Biochemist: How does an antibody grip a surface where greasy leucines and aromatic rings lie among charged side chains and exposed backbone? It has to cover the nonpolar patches without stranding the polar groups. That is the problem on our target, a DUF4276 family protein from Corynebacterium.

The target sequence is: MAEPYIYAQLLREGSSDDGLRSILEATLLSVGCDLNSRVEIAPYPSGDKTVLGGLNNLLKQVQPHVVFVHRDADNAGADDRLKEIQEAANQASIDTATDAPVIPVIPVKETEAWILWALHHPEFRSTIPGMDSPDLVPYKTIEHCSAKERLFEIHSKWAEDRGGKRNRRDRFERDRSTWLQNITNVSYLKGCPSFEELYRRCEDLIRTL

The starting antibody Fv is: VH: EVQLVESGGGLVQPKGSLKLSCAASGFTFSNYQMNWVRQAPGKGLEWVARIRIDYNDYVTYYADSVKDRFTISRDDSQSMLYLQMNNLKTEDTAMYYCVRQVYPYWGQGTSVTVSS VL: DIQMTQSPASLSASVGETVTITCRASGNIKRFLAWFQQKQGKSPQLLVYNAKNLADGVPSRFSGSGSGTQYSLKINSLQPEDFGSYYCQHAYTDRWTFGGGTKLEIK

This is the structural model for those sequences.
Amino acid sequence: MAEPYIYAQLLREGSSDDGLRSILEATLLSVGCDLNSRVEIAPYPSGDKTVLGGLNNLLKQVQPHVVFVHRDADNAGADDRLKEIQEAANQASIDTATDAPVIPVIPVKETEAWILWALHHPEFRSTIPGMDSPDLVPYKTIEHCSAKERLFEIHSKWAEDRGGKRNRRDRFERDRSTWLQNITNVSYLKGCPSFEELYRRCEDLIRTL
Amino acid sequence: EVQLVESGGGLVQPKGSLKLSCAASGFTFSNYQMNWVRQAPGKGLEWVARIRIDYNDYVTYYADSVKDRFTISRDDSQSMLYLQMNNLKTEDTAMYYCVRQVYPYWGQGTSVTVSS
Amino acid sequence: DIQMTQSPASLSASVGETVTITCRASGNIKRFLAWFQQKQGKSPQLLVYNAKNLADGVPSRFSGSGSGTQYSLKINSLQPEDFGSYYCQHAYTDRWTFGGGTKLEIK
């Protein structure tokens, strides 16, 4: 039986972030390492949602080539999230006796920022019926605002224009997940600083494995 | 089904020019880096050029033997790869293949003969 | 540039034999190595990628191995359809490099 290819796992903050799989797979492909790569969702153990808890649960069961760990920067900032993930990865390596590489995925300030960025791209908008002319958030504002609130406003108007009700949080979470999953081309995020950090980390992975 | 179909080869005199095309289908072309590889008659494989994707500003790489004479380019909206070959030499005579970077699929090739 | 040294350049073997082709890289290529098969008159086709993984449809009598700078392709129980040329290639850097090739001839 042949060895698996690039076998990747994603530890993400919540199930509405599962769509990050798509851009992670596109990134691996773009840096030239996607020979049947798949990014699979790693579950957290019951009752322990810490990064360390998730990594330990995963690495005791499987030996992936890479683990993506997603944490929104939020108000803590990207540097604090990076430190959190690195400390957890170091401890998980000790706890499990494994050296699987860990790549931080830290959207700034939150995952919705990447959706706001992608909305500037007409090909991305075409994946969302009726999203022809959204009120775009300027590029230089996206990583400095409440991206979730700005995306919720765009979603509310889009839903109303389609005959739906505005300000439905449950519909927003479902549609947001779908929109995130539609980010299938790294070019939709070209120039986004927090994504460029992810891209650089993936490039470094290829050179240091 | 991934398909790569090259065209544009032919007979050309030294110092002439020729433009090769490759039509891609069966995959999202804009996500993949692309290559040209050539094979002189009875010889081995020689990498010629590579082009990255829009995210990388279409950065290109060339073998020393073709640098400054050949230009690789792509049109993502039409899923086309190109190789502009200028100042051709007899040693450029080869079968030219369009090759995808990741999980390499090869086209059937297009033949270029440089002869006076 | 990373150079690929492939050996042997040609190989003559009988149906049913086991053959091994080797490829040495001048620097560590981290298993970003592929093997291609080219039958006479045809374009090359992917045989092995990432040093060890068989491409879709490749018979299990083929196997790839190696790491670092040393890689091998093994063909067990050689069949008549295995006749042709074999090339290793690295995809580790911005510039692909192919080995010189091995012509496998059936006695």

Structural biologist: The structures and the effects of all mutations here are computed predictions, not measurements. Numbering runs sequentially along each chain, and I label antibody residues heavy or light.

At the start, heavy Ser30 and Asn31 hydrogen-bond to target Asn185, while heavy Tyr32 and Val102 rest against target Leu29. Heavy Tyr55 lies among target Val186, Ser187, Lys190, Phe195 and Tyr199, flanked by salt bridges. The light chain reaches target Tyr5, Ile206 and Leu209. Each design is compared with the parent sequence, meaning the best so far.

Biochemist: What's the effect of heavy Y103K/light N53M on binding?

Structural biologist: Negative, by prediction. Heavy Tyr103 only grazes target Asn36, and light Asn53 brushes target Glu3, Pro4 and Tyr5. The variant cannot be placed reliably, and such faint contacts don't explain the loss.

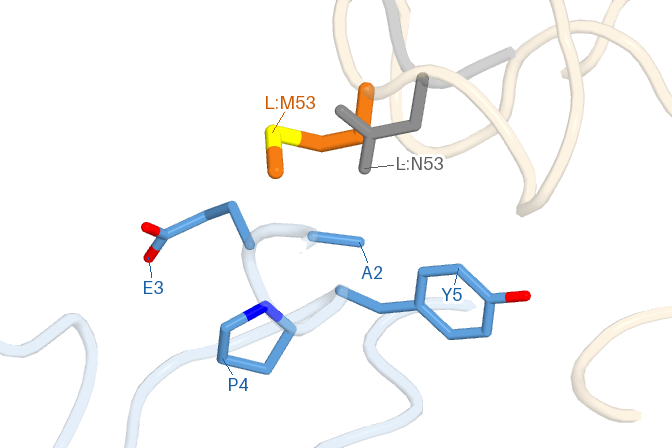
Light N53M near target Glu3, Pro4 and Tyr5, with the old side chain gray, the new one orange and target residues blue. The close-ups each come from a single predicted structure, whose polar contacts are dashed; the text follows the consensus of the predictions, so the two can differ.

Biochemist: Does heavy S30Q/light N53M sacrifice binding strength?

Structural biologist: Yes, predicted strength falls sharply. Heavy Ser30 hydrogen-bonds to target Asn185, and the longer glutamine may not reproduce that geometry. But there is no dependable structure, and the methionine at light 53 could also be responsible.

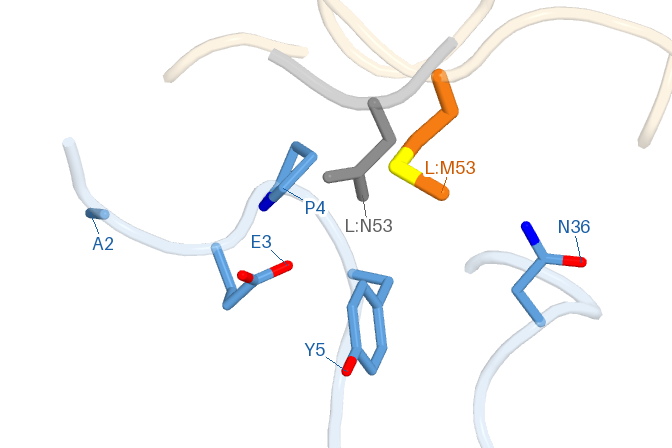
Light N53M beside target Glu3, Pro4, Tyr5 and Asn36.

Biochemist: Is binding enhanced by heavy N31L/Y32L?

Structural biologist: No, it is predicted to be greatly diminished. Heavy Asn31 hydrogen-bonds to target Asn185 and the Thr184 backbone, and heavy Tyr32 covers target Leu29. A leucine side chain offers neither hydrogen bonds nor a flat ring, so either change could hurt, though the new arrangement is uncertain.

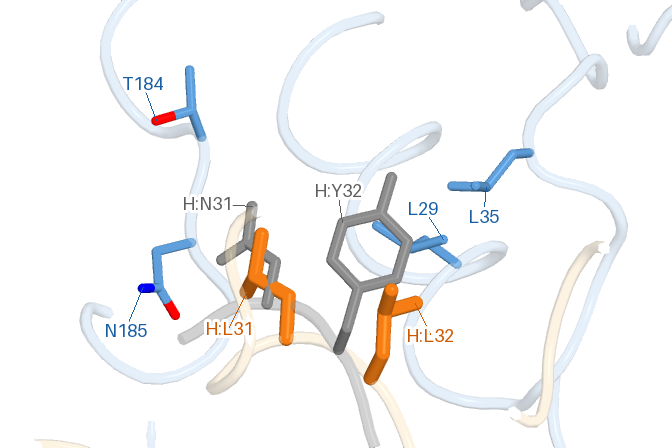
Heavy N31L/Y32L with target Leu29, Leu35, Thr184 and Asn185.

Biochemist: Heavy S30G/light Y49I: good or bad for binding?

Structural biologist: Bad; modelled binding drops. Glycine removes the hydroxyl facing target Asn185, and isoleucine replaces a framework ring that leans on target Tyr5. Both are plausible costs, but no trustworthy pose emerges to tell them apart.

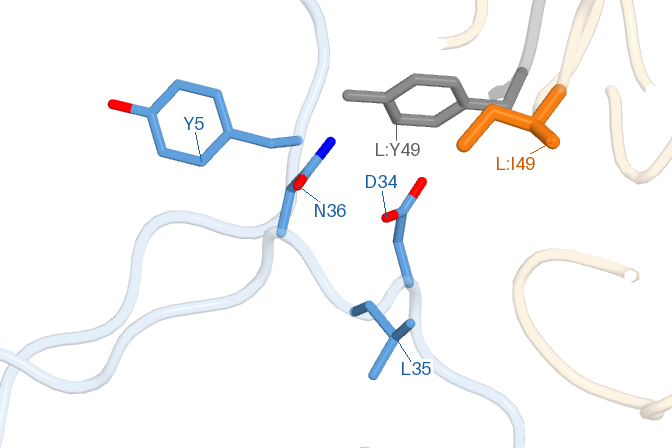
Light Y49I among target Tyr5, Asp34, Leu35 and Asn36.

Biochemist: With heavy D54S/light K52P, would the antibody hold on more firmly?

Structural biologist: No, much less firmly in the prediction, so the starting sequence remains the parent. Heavy Asp54 forms a salt bridge with target Lys190 and a hydrogen bond with Ser187, and serine lacks its charge. Light Lys52 makes no lasting contact, but proline could distort its loop. Without a settled pose, both explanations are conjecture.

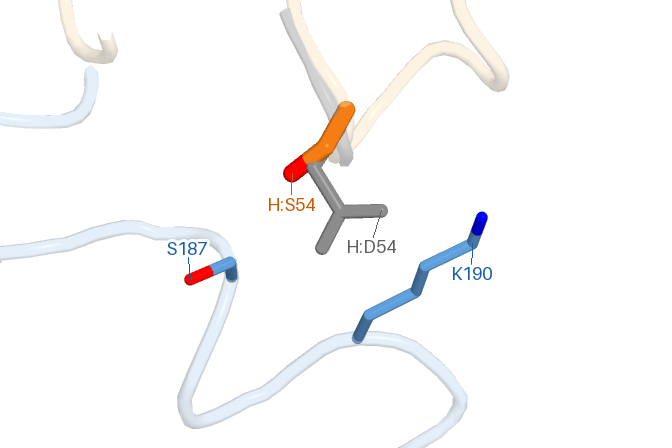
Heavy D54S next to target Ser187 and Lys190.

Biochemist: What does heavy N31K/Y103K do for binding?

Structural biologist: The predicted effect is positive, and this becomes the parent sequence. Heavy Lys31 keeps the hydrogen bond to the target Thr184 backbone and lies against Asn185. Lysine's hydrocarbon stem and polar tip may suit both jobs, where leucine offers only hydrocarbon. Heavy Lys103 just skims target Asp34.

Elsewhere, light Phe32 gains target Leu209 and light Asn50 bonds to the target Asp34 backbone. Against that, heavy Ser30 loses its bond to target Asn185, heavy Asp54 and Tyr55 lose theirs to target Ser187, and heavy Arg52 nears the like charge of target Arg207. Neither lysine can take the credit alone.

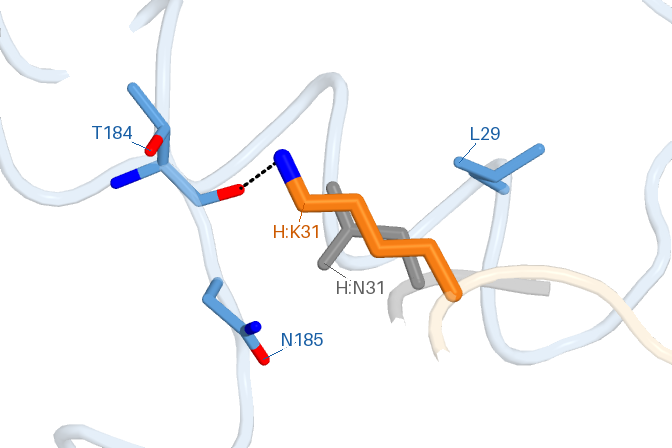
Heavy N31K with target Leu29, Thr184 and Asn185.

Biochemist: Does heavy Y55M/light R31S cost any strength?

Structural biologist: Yes, computed binding weakens. Heavy Met55 still touches target Val186, Lys190, Phe195 and Tyr199, and adds Glu196, but a flexible chain may fill that site less well than a ring. Light Ser31 gives up the arginine's contact with target His65. Hydrogen bonds also vanish between heavy Arg52 and target Tyr199, and between light Asn50 and target Asp34.

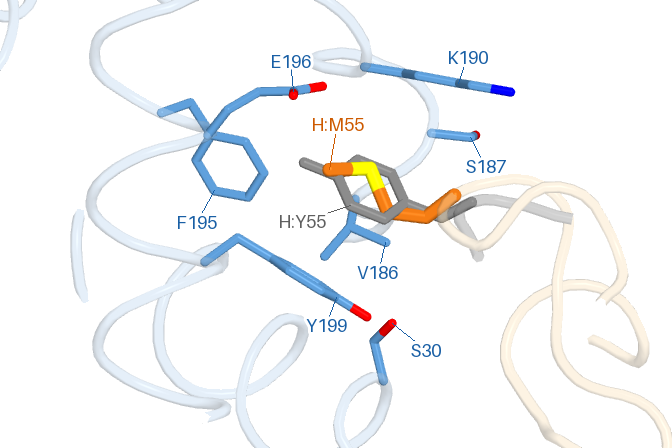
Heavy Y55M among target Val186, Lys190, Phe195, Glu196 and Tyr199.

Biochemist: Does heavy Y32W/light N28M enhance binding?

Structural biologist: No, expected binding is much diminished, with no clear docking arrangement. Heavy Tyr32 sits on target Leu29, where tryptophan may be the wrong shape, as leucine may be. Light Asn28 hardly reaches target Leu209, though its replacement could still matter.

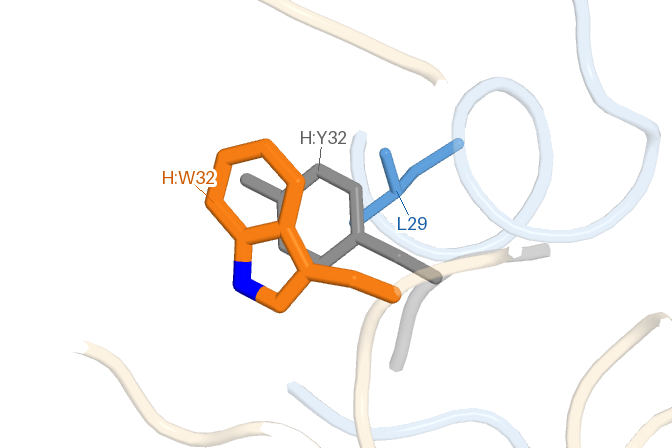
Heavy Y32W by target Leu29, with the variant laid onto the parent's pose.

Biochemist: Is heavy Y55W/P104V good or bad for affinity?

Structural biologist: Bad; predicted affinity plunges. Heavy Tyr55 nestles against target Val186, Lys190, Phe195 and Tyr199, and the larger indole may not fit. Heavy Pro104 scarcely meets target Asp34 but could shape CDR-H3. The variant's placement is too uncertain to confirm either idea.

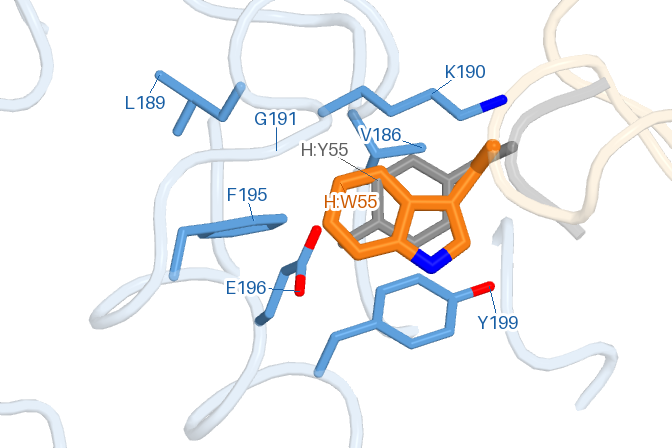
Heavy Y55W with target Val186, Lys190, Phe195 and Tyr199.

Biochemist: Would heavy Y32M/light A91H give a firmer hold?

Structural biologist: No, a far looser one is predicted, and the pose is unresolved. Methionine removes the ring over target Leu29, again suggesting that tyrosine's shape matters there. Light Ala91 has no steady target partner, so any cost of histidine, perhaps crowding, isn't evident from the contacts.

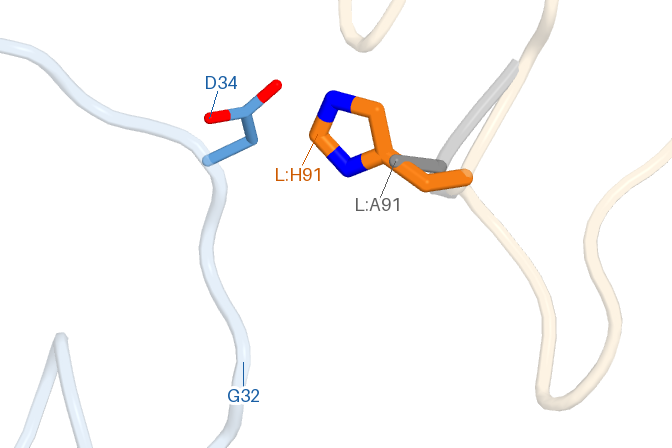
Light A91H near target Gly32 and Asp34, with the variant laid onto the parent's pose.

Biochemist: What's the effect of light R31Y/Y49Q?

Structural biologist: Strongly negative, as modelled. In the parent sequence, light Arg31 rests on target His65, while light Tyr49 lies over target Asp34 and Asn36, hydrogen-bonding to the latter. Glutamine is polar but lacks that broad face, and tyrosine lacks arginine's flexibility and charge. Either might matter, but the new contacts can't be assigned.

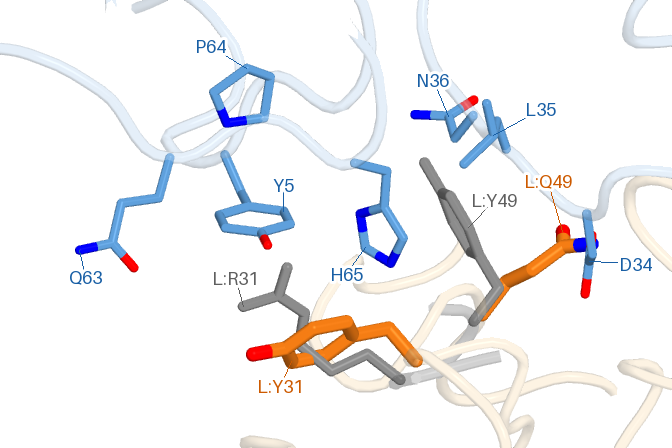
Light R31Y/Y49Q near target Asp34, Asn36 and His65, with the variant laid onto the parent's pose.

Biochemist: Does light N53I/Y92H sacrifice binding strength?

Structural biologist: No, predicted strength improves, and both mutations are carried forward. Where light Asn53 only brushes target Asn36, isoleucine settles against target Tyr5, a sensible match of hydrocarbon and ring. Light His92 merely grazes target Arg207, surrendering the tyrosine's hydrogen bonds to the backbone of target Arg207, Thr208 and Leu209. Meanwhile, light Thr93 gains target Ile206, and heavy Arg52 is no longer close to target Arg207. New packing and less repulsion may outweigh the lost bonds.

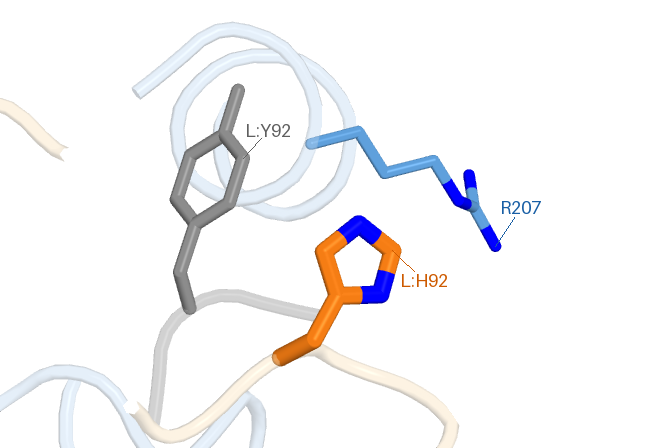
Light Y92H beside target Arg207, with the old binder laid onto the new pose.

Biochemist: Is binding enhanced by heavy S30Q/light N50F?

Structural biologist: Yes, enhanced in the prediction, and this is the new parent sequence. Light Phe50 keeps the asparagine's contact with target Leu35 and extends to His65, plausibly covering more nonpolar surface. Light Ile29 gains target Thr208, and light Lys30 and Phe32 trade target Leu209 for the Arg207 backbone and Ile206, respectively.

Heavy Gln30 only skims target Asn185. The same mutation appears in an earlier, much poorer design, but here its companion differs and the serine has no hydrogen bond left to lose.

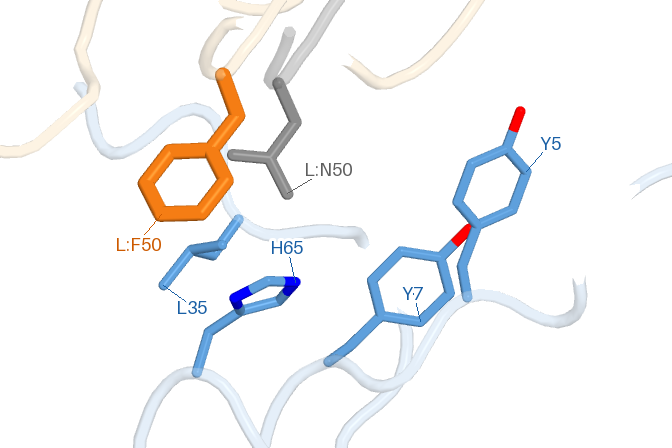
Light N50F with target Tyr5, Tyr7, Leu35 and His65.

Biochemist: And heavy I53L/V102G, good or bad?

Structural biologist: Bad; computed binding drops steeply. Heavy Val102 presses against target Leu29 and Gly32, whereas glycine makes only glancing contact and probably loosens the loop. Heavy Leu53 meets target Ser30 more fully than isoleucine does, yet the antibody shifts. Heavy Lys31 leaves target Leu29, and light Ile29 and Lys30 lose target Thr208 and Arg207. I suspect the missing valine, though it isn't tested alone.

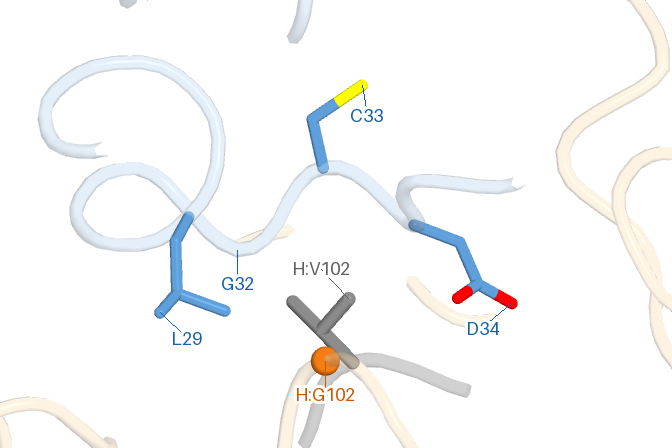
Heavy V102G near target Leu29, Gly32, Cys33 and Asp34.

Biochemist: Would the antibody hold more firmly with heavy Y55D/light I53L?

Structural biologist: No, far less firmly by prediction, with no credible pose. Aspartate would put a small, charged group where heavy Tyr55 covers the largely nonpolar patch around target Phe195. Light Ile53 now contacts target Tyr5 and Tyr7, and leucine's different branching might fit them less well.

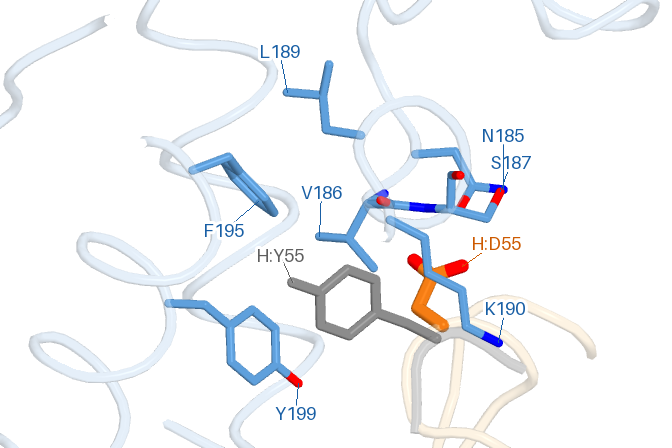
Heavy Y55D among target Val186, Lys190, Phe195 and Tyr199, with the variant laid onto the parent's pose.

Biochemist: Which design comes out best overall?

Structural biologist: The one carrying heavy S30Q/N31K/Y103K and light N50F/N53I/Y92H. Its predicted binding is far better than the starting design's, and its interface is modelled with confidence.

Its sequence is: VH: EVQLVESGGGLVQPKGSLKLSCAASGFTFQKYQMNWVRQAPGKGLEWVARIRIDYNDYVTYYADSVKDRFTISRDDSQSMLYLQMNNLKTEDTAMYYCVRQVKPYWGQGTSVTVSS VL: DIQMTQSPASLSASVGETVTITCRASGNIKRFLAWFQQKQGKSPQLLVYFAKILADGVPSRFSGSGSGTQYSLKINSLQPEDFGSYYCQHAHTDRWTFGGGTKLEIK

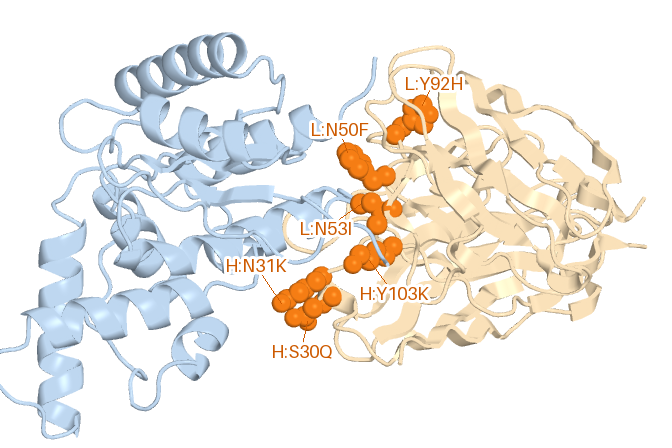
The final complex, with the target pale blue, the binder pale orange and side chains that differ from the start as orange spheres.

Biochemist: So what does this target want from a binder?

Structural biologist: Since the mutations come in pairs, preferences at single positions are inferences. The predictions favor tyrosine at heavy 55 against target Val186, Lys190, Phe195 and Tyr199, with heavy Tyr32 and Val102 covering target Leu29. Around them they keep polar partners: heavy Lys31 for the target Thr184 backbone, heavy Arg52 for target Tyr199 and Glu203, and heavy Asp54 and Asp57 for target Lys190.

They also favor light Tyr49 over target Asp34, an aromatic ring at light 50 against target Leu35 and His65, and isoleucine at light 53 against target Tyr5 and Tyr7. They disfavor designs that replace those three antibody tyrosines, even with other hydrophobic residues, or strip heavy 102 of its side chain. Hydrogen bonds at the edges appear more negotiable than this close packing.